Reading a minibinder interface, edit by edit

The surface this binder covers runs from the end of a helix, through an exposed loop and into a strand, with neighboring patches from elsewhere in the chain. It belongs to a bacterial polymerase beta nucleotidyltransferase domain-containing protein. All structures and binding outcomes here are computed, not measured.

Target sequence: MPFGLPPKIIDAIQAYFKQYPEVECVKVYGSRAMGTEKPGSDIDLAIFSNQDKTILVGKILGELEELSTPYLFDVTDYAKIEHPPLKDHIDRVGKIIYKKK

Starting binder, 80 residues: MSEELKKKVLDLMVNEGLGLKRAMRKAGIDKDIIKGILIKAGAYEKFGDYLYDDPNEARLKMAKYILERFKELYEEVESQ

On the target, the helix presents acidic Glu65 and Glu66, the loop runs from Ser68 to Tyr71, and the strand begins with Leu72. Nearby lie Pro6, Lys8, Ile9 and the stretch from Pro39 to Asp42. Every edit is to the binder, and each variant is built on and compared with the current lead, initially the starting design.

1. Can you estimate whether K21F/K35P/Y52E improves, impairs or maintains binding? It likely impairs it severely. The model cannot place the variant reliably. In the lead, binder Lys21 hydrogen-bonds to the backbone of target Thr69 and Tyr71, Lys35 pairs with target Asp42, and Tyr52 touches target Lys8. Phenylalanine cannot donate those hydrogen bonds, and proline may disrupt helix 3, but the effects cannot be separated.

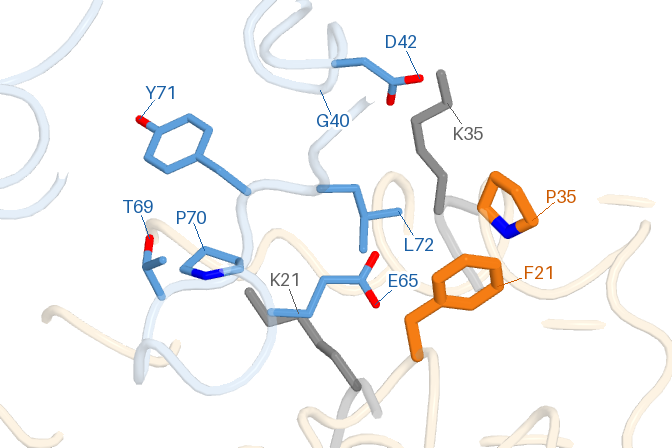
K21F and K35P laid onto the earlier pose near target Asp42, Thr69 and Leu72, with old side chains gray, new ones orange and target residues blue. Here and below, any dashes link polar atoms that lie close in one sampled model; the text follows the consensus of the predictions, so the two can differ.

2. If K21M/Y44N/D49E were made, would you expect a stronger or weaker binder? Much weaker, by prediction, with no dependable placement. Methionine lacks the amino group of binder Lys21. Asparagine is probably too small to replace Tyr44, which spans target Pro39, Gly40, Pro70 and Tyr71 from helix 4. The edit at Asp49, beside target Pro6, is chemically milder.

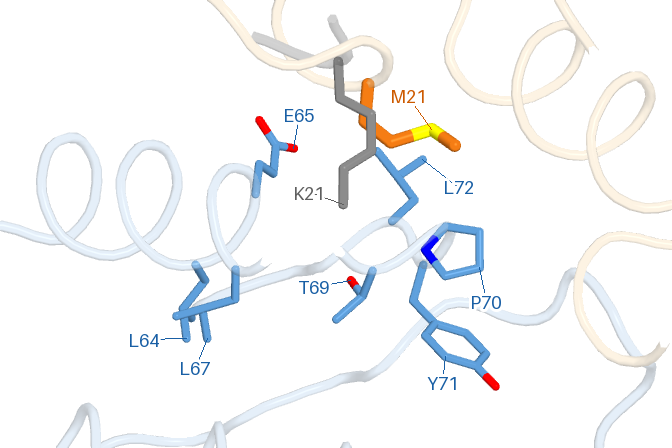
K21M beside target Glu65, Thr69, Tyr71 and Leu72.

3. If I introduce K31E/P55H/M62G, does predicted binding go down? Yes, sharply, and the modelled complex is unreliable. Reversing the charge of binder Lys31 could turn its salt bridge with target Asp42 into repulsion. Glycine removes the Met62 side chain that covers target Thr69 and Pro70, while histidine may loosen the loop where Pro55 bonds through its backbone to target Ser68.

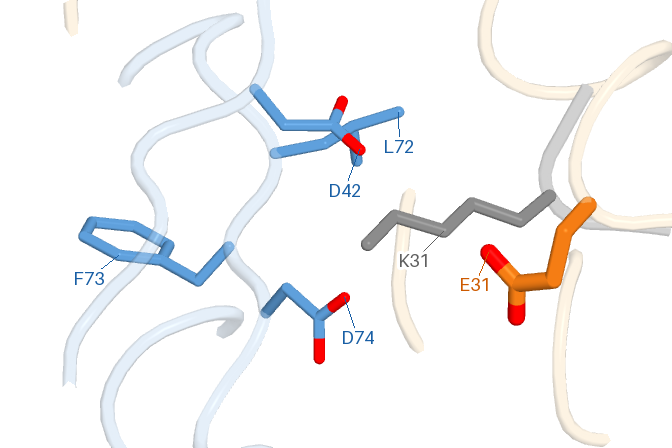
K31E laid onto the earlier pose near target Asp42, Leu72 and Phe73.

4. Would you estimate that F47A/G48S/Y50F improves, impairs or maintains binding? It likely improves it, and the variant becomes the current lead. In binder helix 4, Phe47 touches target Pro70, whereas the smaller Ala47 meets Ile9 and Tyr71 as well. Ser48 settles against target Lys8, and the Phe50 backbone bonds to target Ser68. Less bulk may let the helix sit closer, though no edit is tested alone.

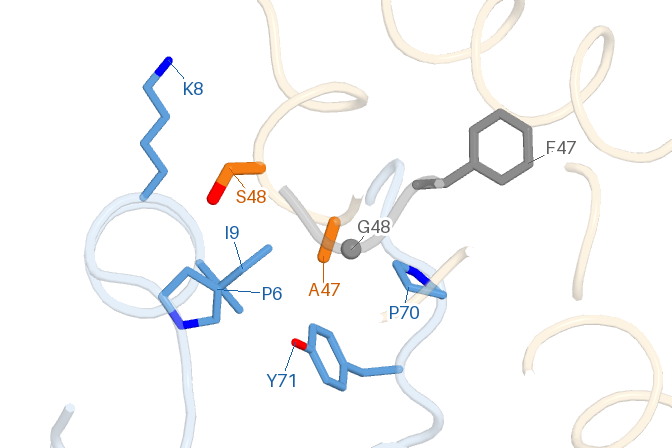
F47A and G48S beside target Lys8, Ile9, Pro70 and Tyr71.

5. With G19Q, would you call the result a stronger or weaker binder? Weaker, the model predicts. Gly19, in the binder loop before helix 2, bonds through its backbone to target Glu66. Glutamine bonds to that residue's backbone instead and reaches target Ser68, but binder Met62 loses target Pro70. In this arrangement, the added side chain may cost packing elsewhere.

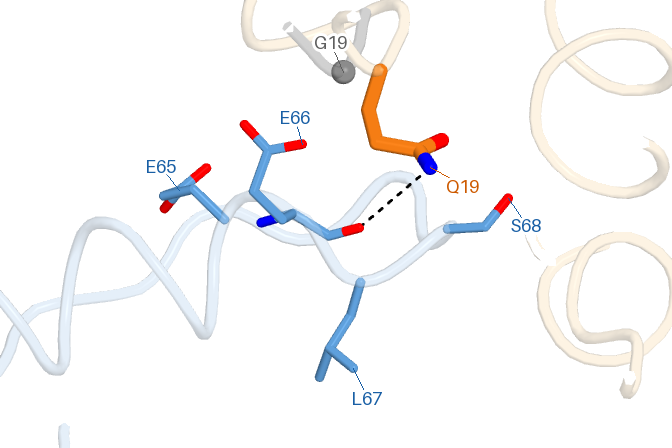
G19Q beside target Glu66 and Ser68.

6. So if I introduce K21F/A47F/F50Q, does predicted binding drop? Yes, steeply, with no trustworthy docking. Binder Lys21 loses the amino group that bonds to the backbone of target Glu65, Thr69 and Tyr71. Bulk returns where Ala47 fits against target Ile9 and Pro70. Glutamine could in principle keep the backbone bond of position 50, but blame cannot be assigned.

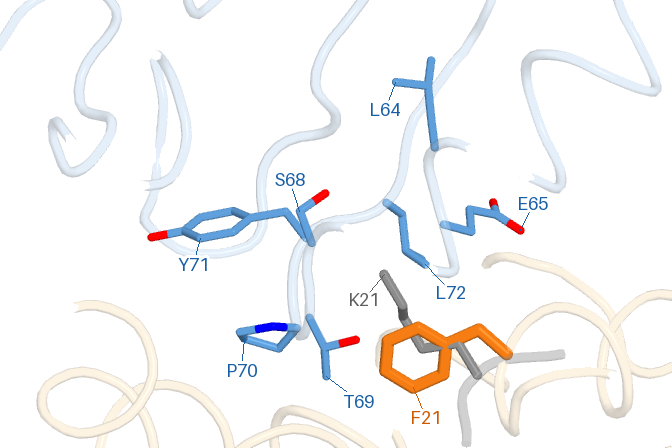
K21F beside target Glu65, Thr69, Tyr71 and Leu72.

7. What is your estimate for S48W: improved, impaired or maintained binding? Likely greatly impaired. Binder Ser48 rests against target Lys8, and with tryptophan there the model finds no convincing complex. This single edit suggests that the site has too little room for a large ring system.

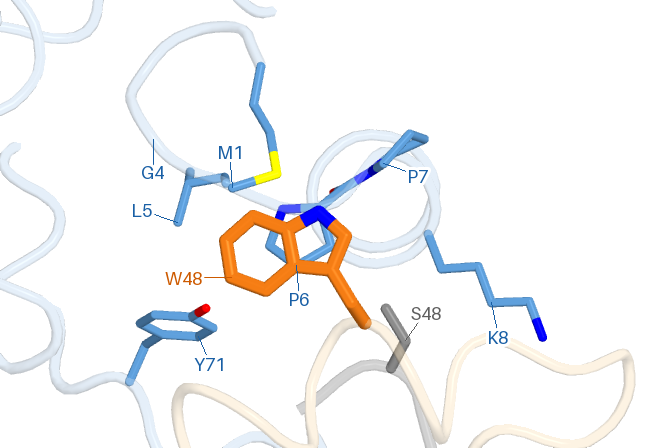
S48W laid onto the earlier pose near target Pro6, Pro7 and Lys8.

8. If G19A/S48P/F50R were made, would the binder be stronger or weaker? Far weaker in the prediction, with its position unresolved. Alanine restricts the binder loop facing target Glu66. Proline may distort helix 4 beside target Lys8, and arginine adds charge where Phe50 bonds through its backbone to target Ser68. Any of these could contribute.

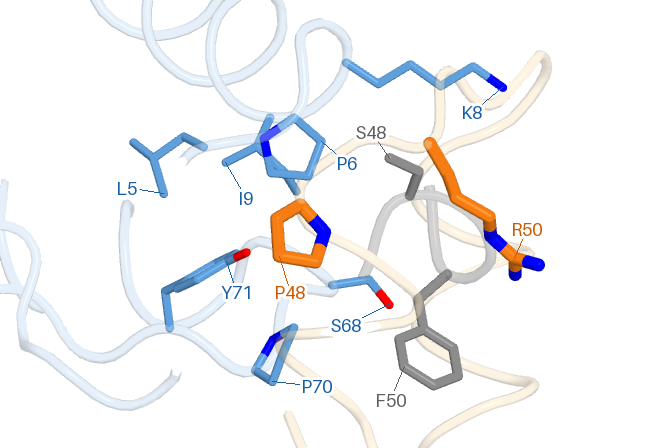
S48P and F50R laid onto the earlier pose near target Lys8, Ile9 and Ser68.

9. If I introduce L38M, does predicted binding go down? No, it goes up, and this variant becomes the current lead. Both leucine and methionine touch target Pro70 from binder helix 3. Meanwhile, binder Lys21 loses its salt bridge to target Glu65, and Tyr44 its bond to the target Pro70 backbone. Flexible methionine may fit the proline ring better, but the contacts do not explain the gain.

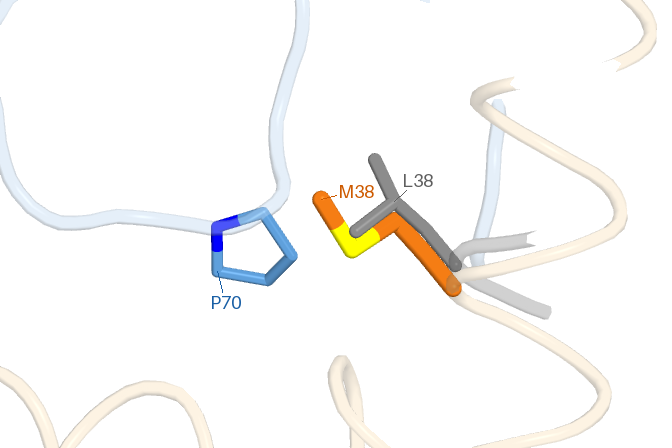
L38M beside target Pro70.

10. Can you estimate whether R22K/K35E/M38F improves, impairs or maintains binding? It likely impairs it. The binder repositions, and Lys22 pairs with target Glu65 where Arg22 paired with Glu66. Binder Glu35 gives up the lysine's salt bridge to target Asp42, while Phe38 stays on target Pro70. Binder Gly19 and Lys21 lose their bonds to the target helix, and the new contacts apparently fail to compensate.

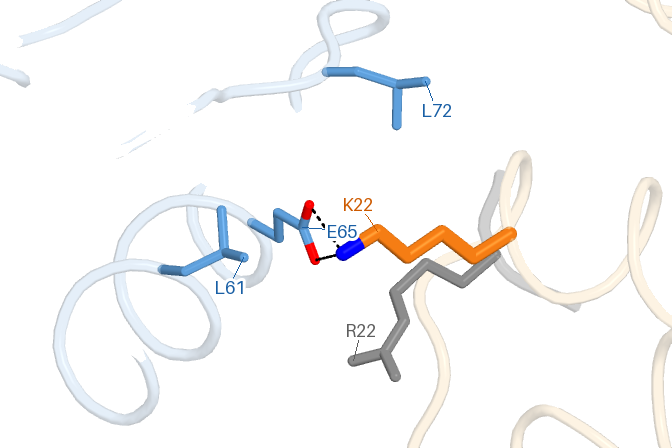
R22K near target Leu61, Glu65 and Leu72, with the old binder laid onto the new pose.

11. Would L18F/Y44N/F50E give a stronger or weaker binder? A much weaker one is predicted, without a credible placement. Binder Leu18 only grazes target Glu66, and Phe50 contributes a backbone bond to target Ser68. Losing the Tyr44 ring across target Pro39, Gly40, Pro70 and Tyr71 is a plausible cause, since variant 2 shares that edit, but neither variant isolates it.

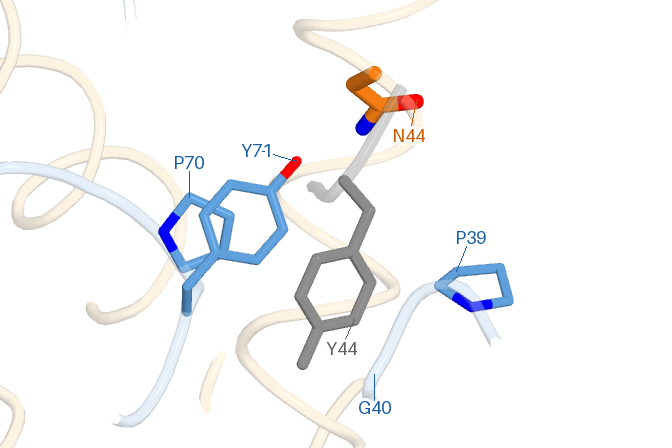
Y44N laid onto the earlier pose near target Pro39, Gly40, Pro70 and Tyr71.

12. So if I introduce K21W, does predicted binding go down? Yes, it drops. From binder helix 2, tryptophan lies against target Pro70, Tyr71 and Leu72 and bonds to the Pro70 backbone. However, lysine's bonds to target Glu65, Thr69 and Tyr71 disappear, as does the salt bridge from binder Lys31 to target Asp42. An amino group seems to suit these backbone oxygens better than a broad ring.

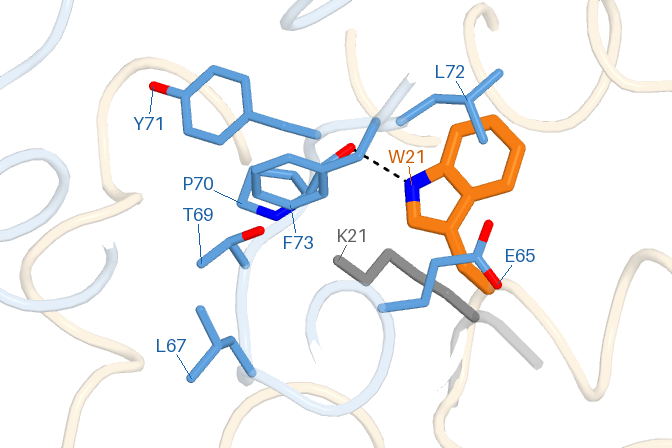
K21W beside target Pro70, Tyr71 and Leu72.

13. Would you estimate that R22K/K35E/A58Y improves, impairs or maintains binding? It likely impairs it greatly. As in variant 10, the binder moves, Lys22 switches to target Glu65 and Glu35 makes no bridge to target Asp42. In the binder loop, Tyr58 leans on target Ser68 and Thr69 but loses alanine's backbone bond to Ser68. The extra bulk may sit poorly there.

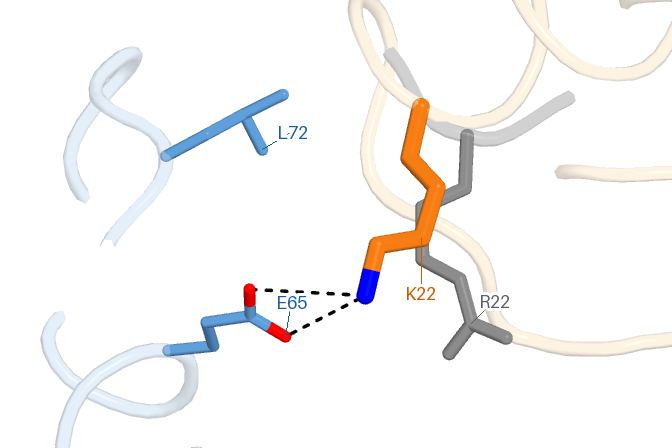
R22K near target Glu65 and Leu72, with the old binder laid onto the new pose.

14. If G19Q/R22K/A58Y were made, would you expect a stronger or weaker binder? Far weaker, by prediction. Binder Gln19 bonds to the target Glu66 backbone, and Lys22 keeps the salt bridge to that residue. Tyr58 finds no lasting partner, while binder Met38, Ala47 and Met62 lose target Pro70, Ile9 and Ser68, respectively. Keeping the charge pair apparently cannot offset the disturbed packing.

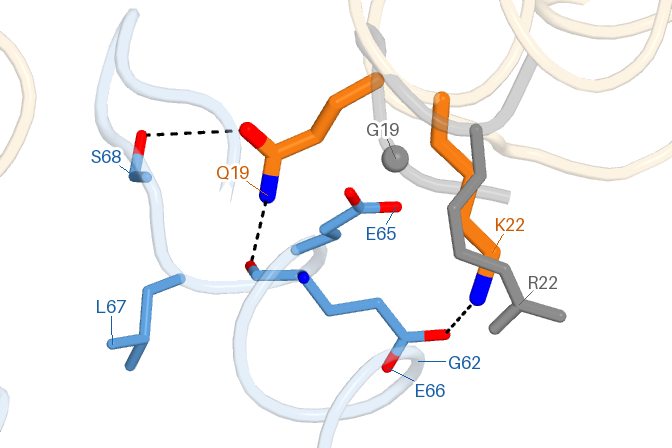
R22K and G19Q beside target Glu65 and Glu66.

15. If I introduce K31I/S48D/A58N, does predicted binding fall? Yes, it does. Binder Asp48 reaches target Pro6 and bonds to the Lys8 backbone, and Asn58 keeps the backbone bond to target Ser68. But Ile31 cannot pair with target Asp42, and binder Arg22 loses its bridge to target Glu66. The lost charge pairs may outweigh the gains.

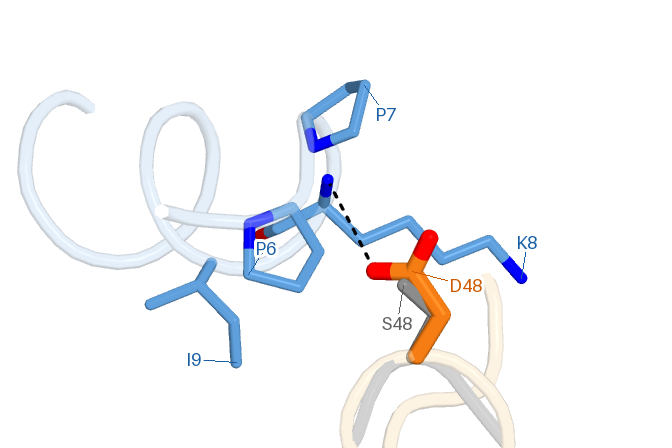
S48D beside target Pro6 and Lys8.

16. What is your estimate for G19Q/K35E/M38F: improved, impaired or maintained binding? Likely improved, making this the current lead. The binder reseats itself: Gln19 lies against target Glu65 and Leu72 and takes over the bond to the Thr69 backbone from binder Lys21, which now bonds to the target Pro70 backbone. Binder Arg22 pairs with target Glu65, Phe38 covers target Pro70, and Glu35 only brushes target Gly40. G19Q alone is unfavorable in variant 5, and K35E/M38F with R22K is unfavorable in variant 10, so the benefit seems to depend on the combination.

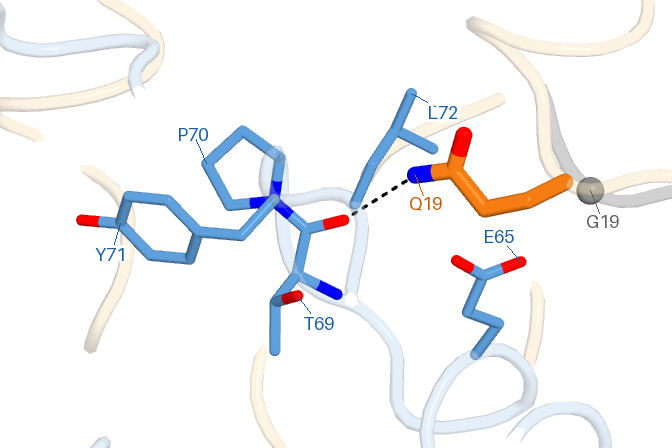
G19Q near target Glu65, Thr69 and Leu72, with the old binder laid onto the new pose.

17. With K21E, would you call the binder stronger or weaker? Much weaker, the model predicts. Glutamate still touches target Leu72, but cannot donate lysine's hydrogen bond to the target Pro70 backbone. Binder Phe50 and Met62 also lose contacts with target Ser68. A negative charge probably sits badly among backbone oxygens.

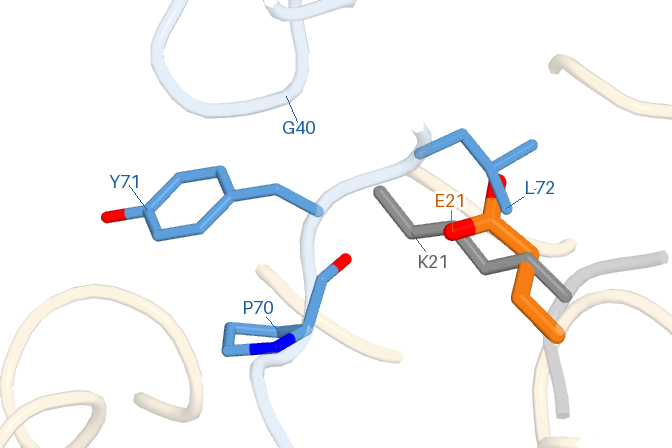
K21E beside target Pro70, Tyr71 and Leu72.

18. So if I introduce S48D/Y52W/R59F, does predicted binding go down? Yes, by a wide margin. Binder Phe59 spreads across target Ser68, Thr69 and Pro70, where arginine made little contact. Yet Asp48 loses serine's contact with target Lys8, Trp52 only skims that lysine, and binder Ala47 leaves target Ile9 and Pro70. The added rings may come at the expense of seating helix 4.

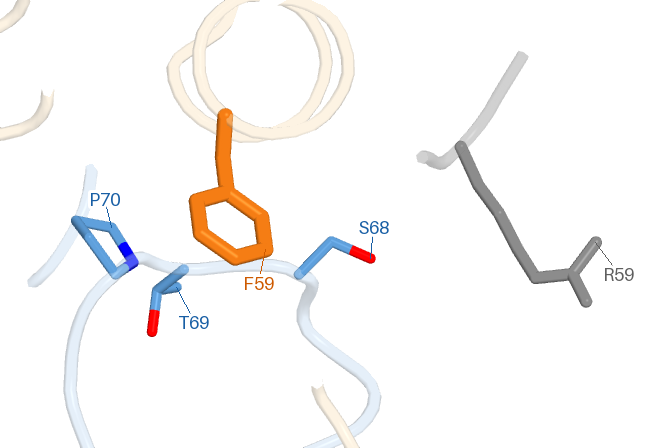
R59F near target Ser68, Thr69 and Pro70, with the old binder laid onto the new pose.

The best design overall is variant 16, which carries G19Q/K35E/L38F/F47A/G48S/Y50F relative to the start. Its predicted binding is far better than the starting design's, and its interface is modelled with confidence.

Final binder: MSEELKKKVLDLMVNEGLQLKRAMRKAGIDKDIIEGIFIKAGAYEKASDFLYDDPNEARLKMAKYILERFKELYEEVESQ

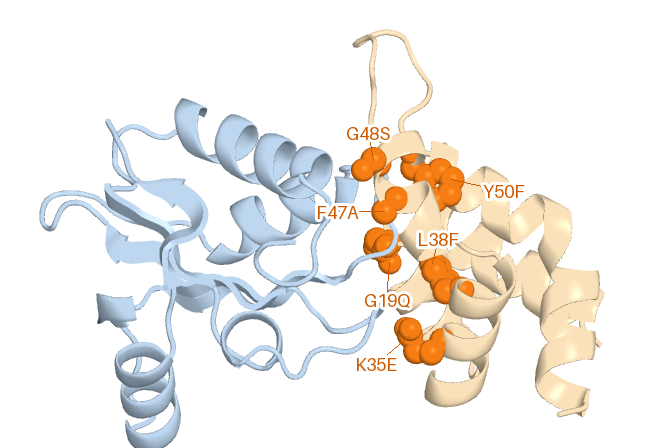
The whole final complex, with the target pale blue, the binder pale orange and side chains that differ from the start as orange spheres.

The predictions favor a binder that wraps the target loop from Ser68 to Tyr71. Hydrophobic side chains at binder positions 38 and 62 and the ring of Tyr44 surround target Pro70, while the backbones of binder Phe50, Lys61 and Met62 bond to target Ser68. Small Ala47 and Ser48, together with Leu51, fit the patch around target Lys8 and Ile9.

At target Glu65 and Leu72, the predictions favor long side chains that donate hydrogen bonds: lysine at binder position 21, arginine at 22 and, in the final arrangement, glutamine at 19. The salt bridge from binder position 35 to target Asp42 appears dispensable in that setting.

The clearest things to avoid, each tested alone, are glutamate or tryptophan at binder position 21 and tryptophan at 48. Asparagine at 44, lysine at 22, tyrosine at 58 and prolines within the helices also accompany predicted losses, though only in combination with other edits.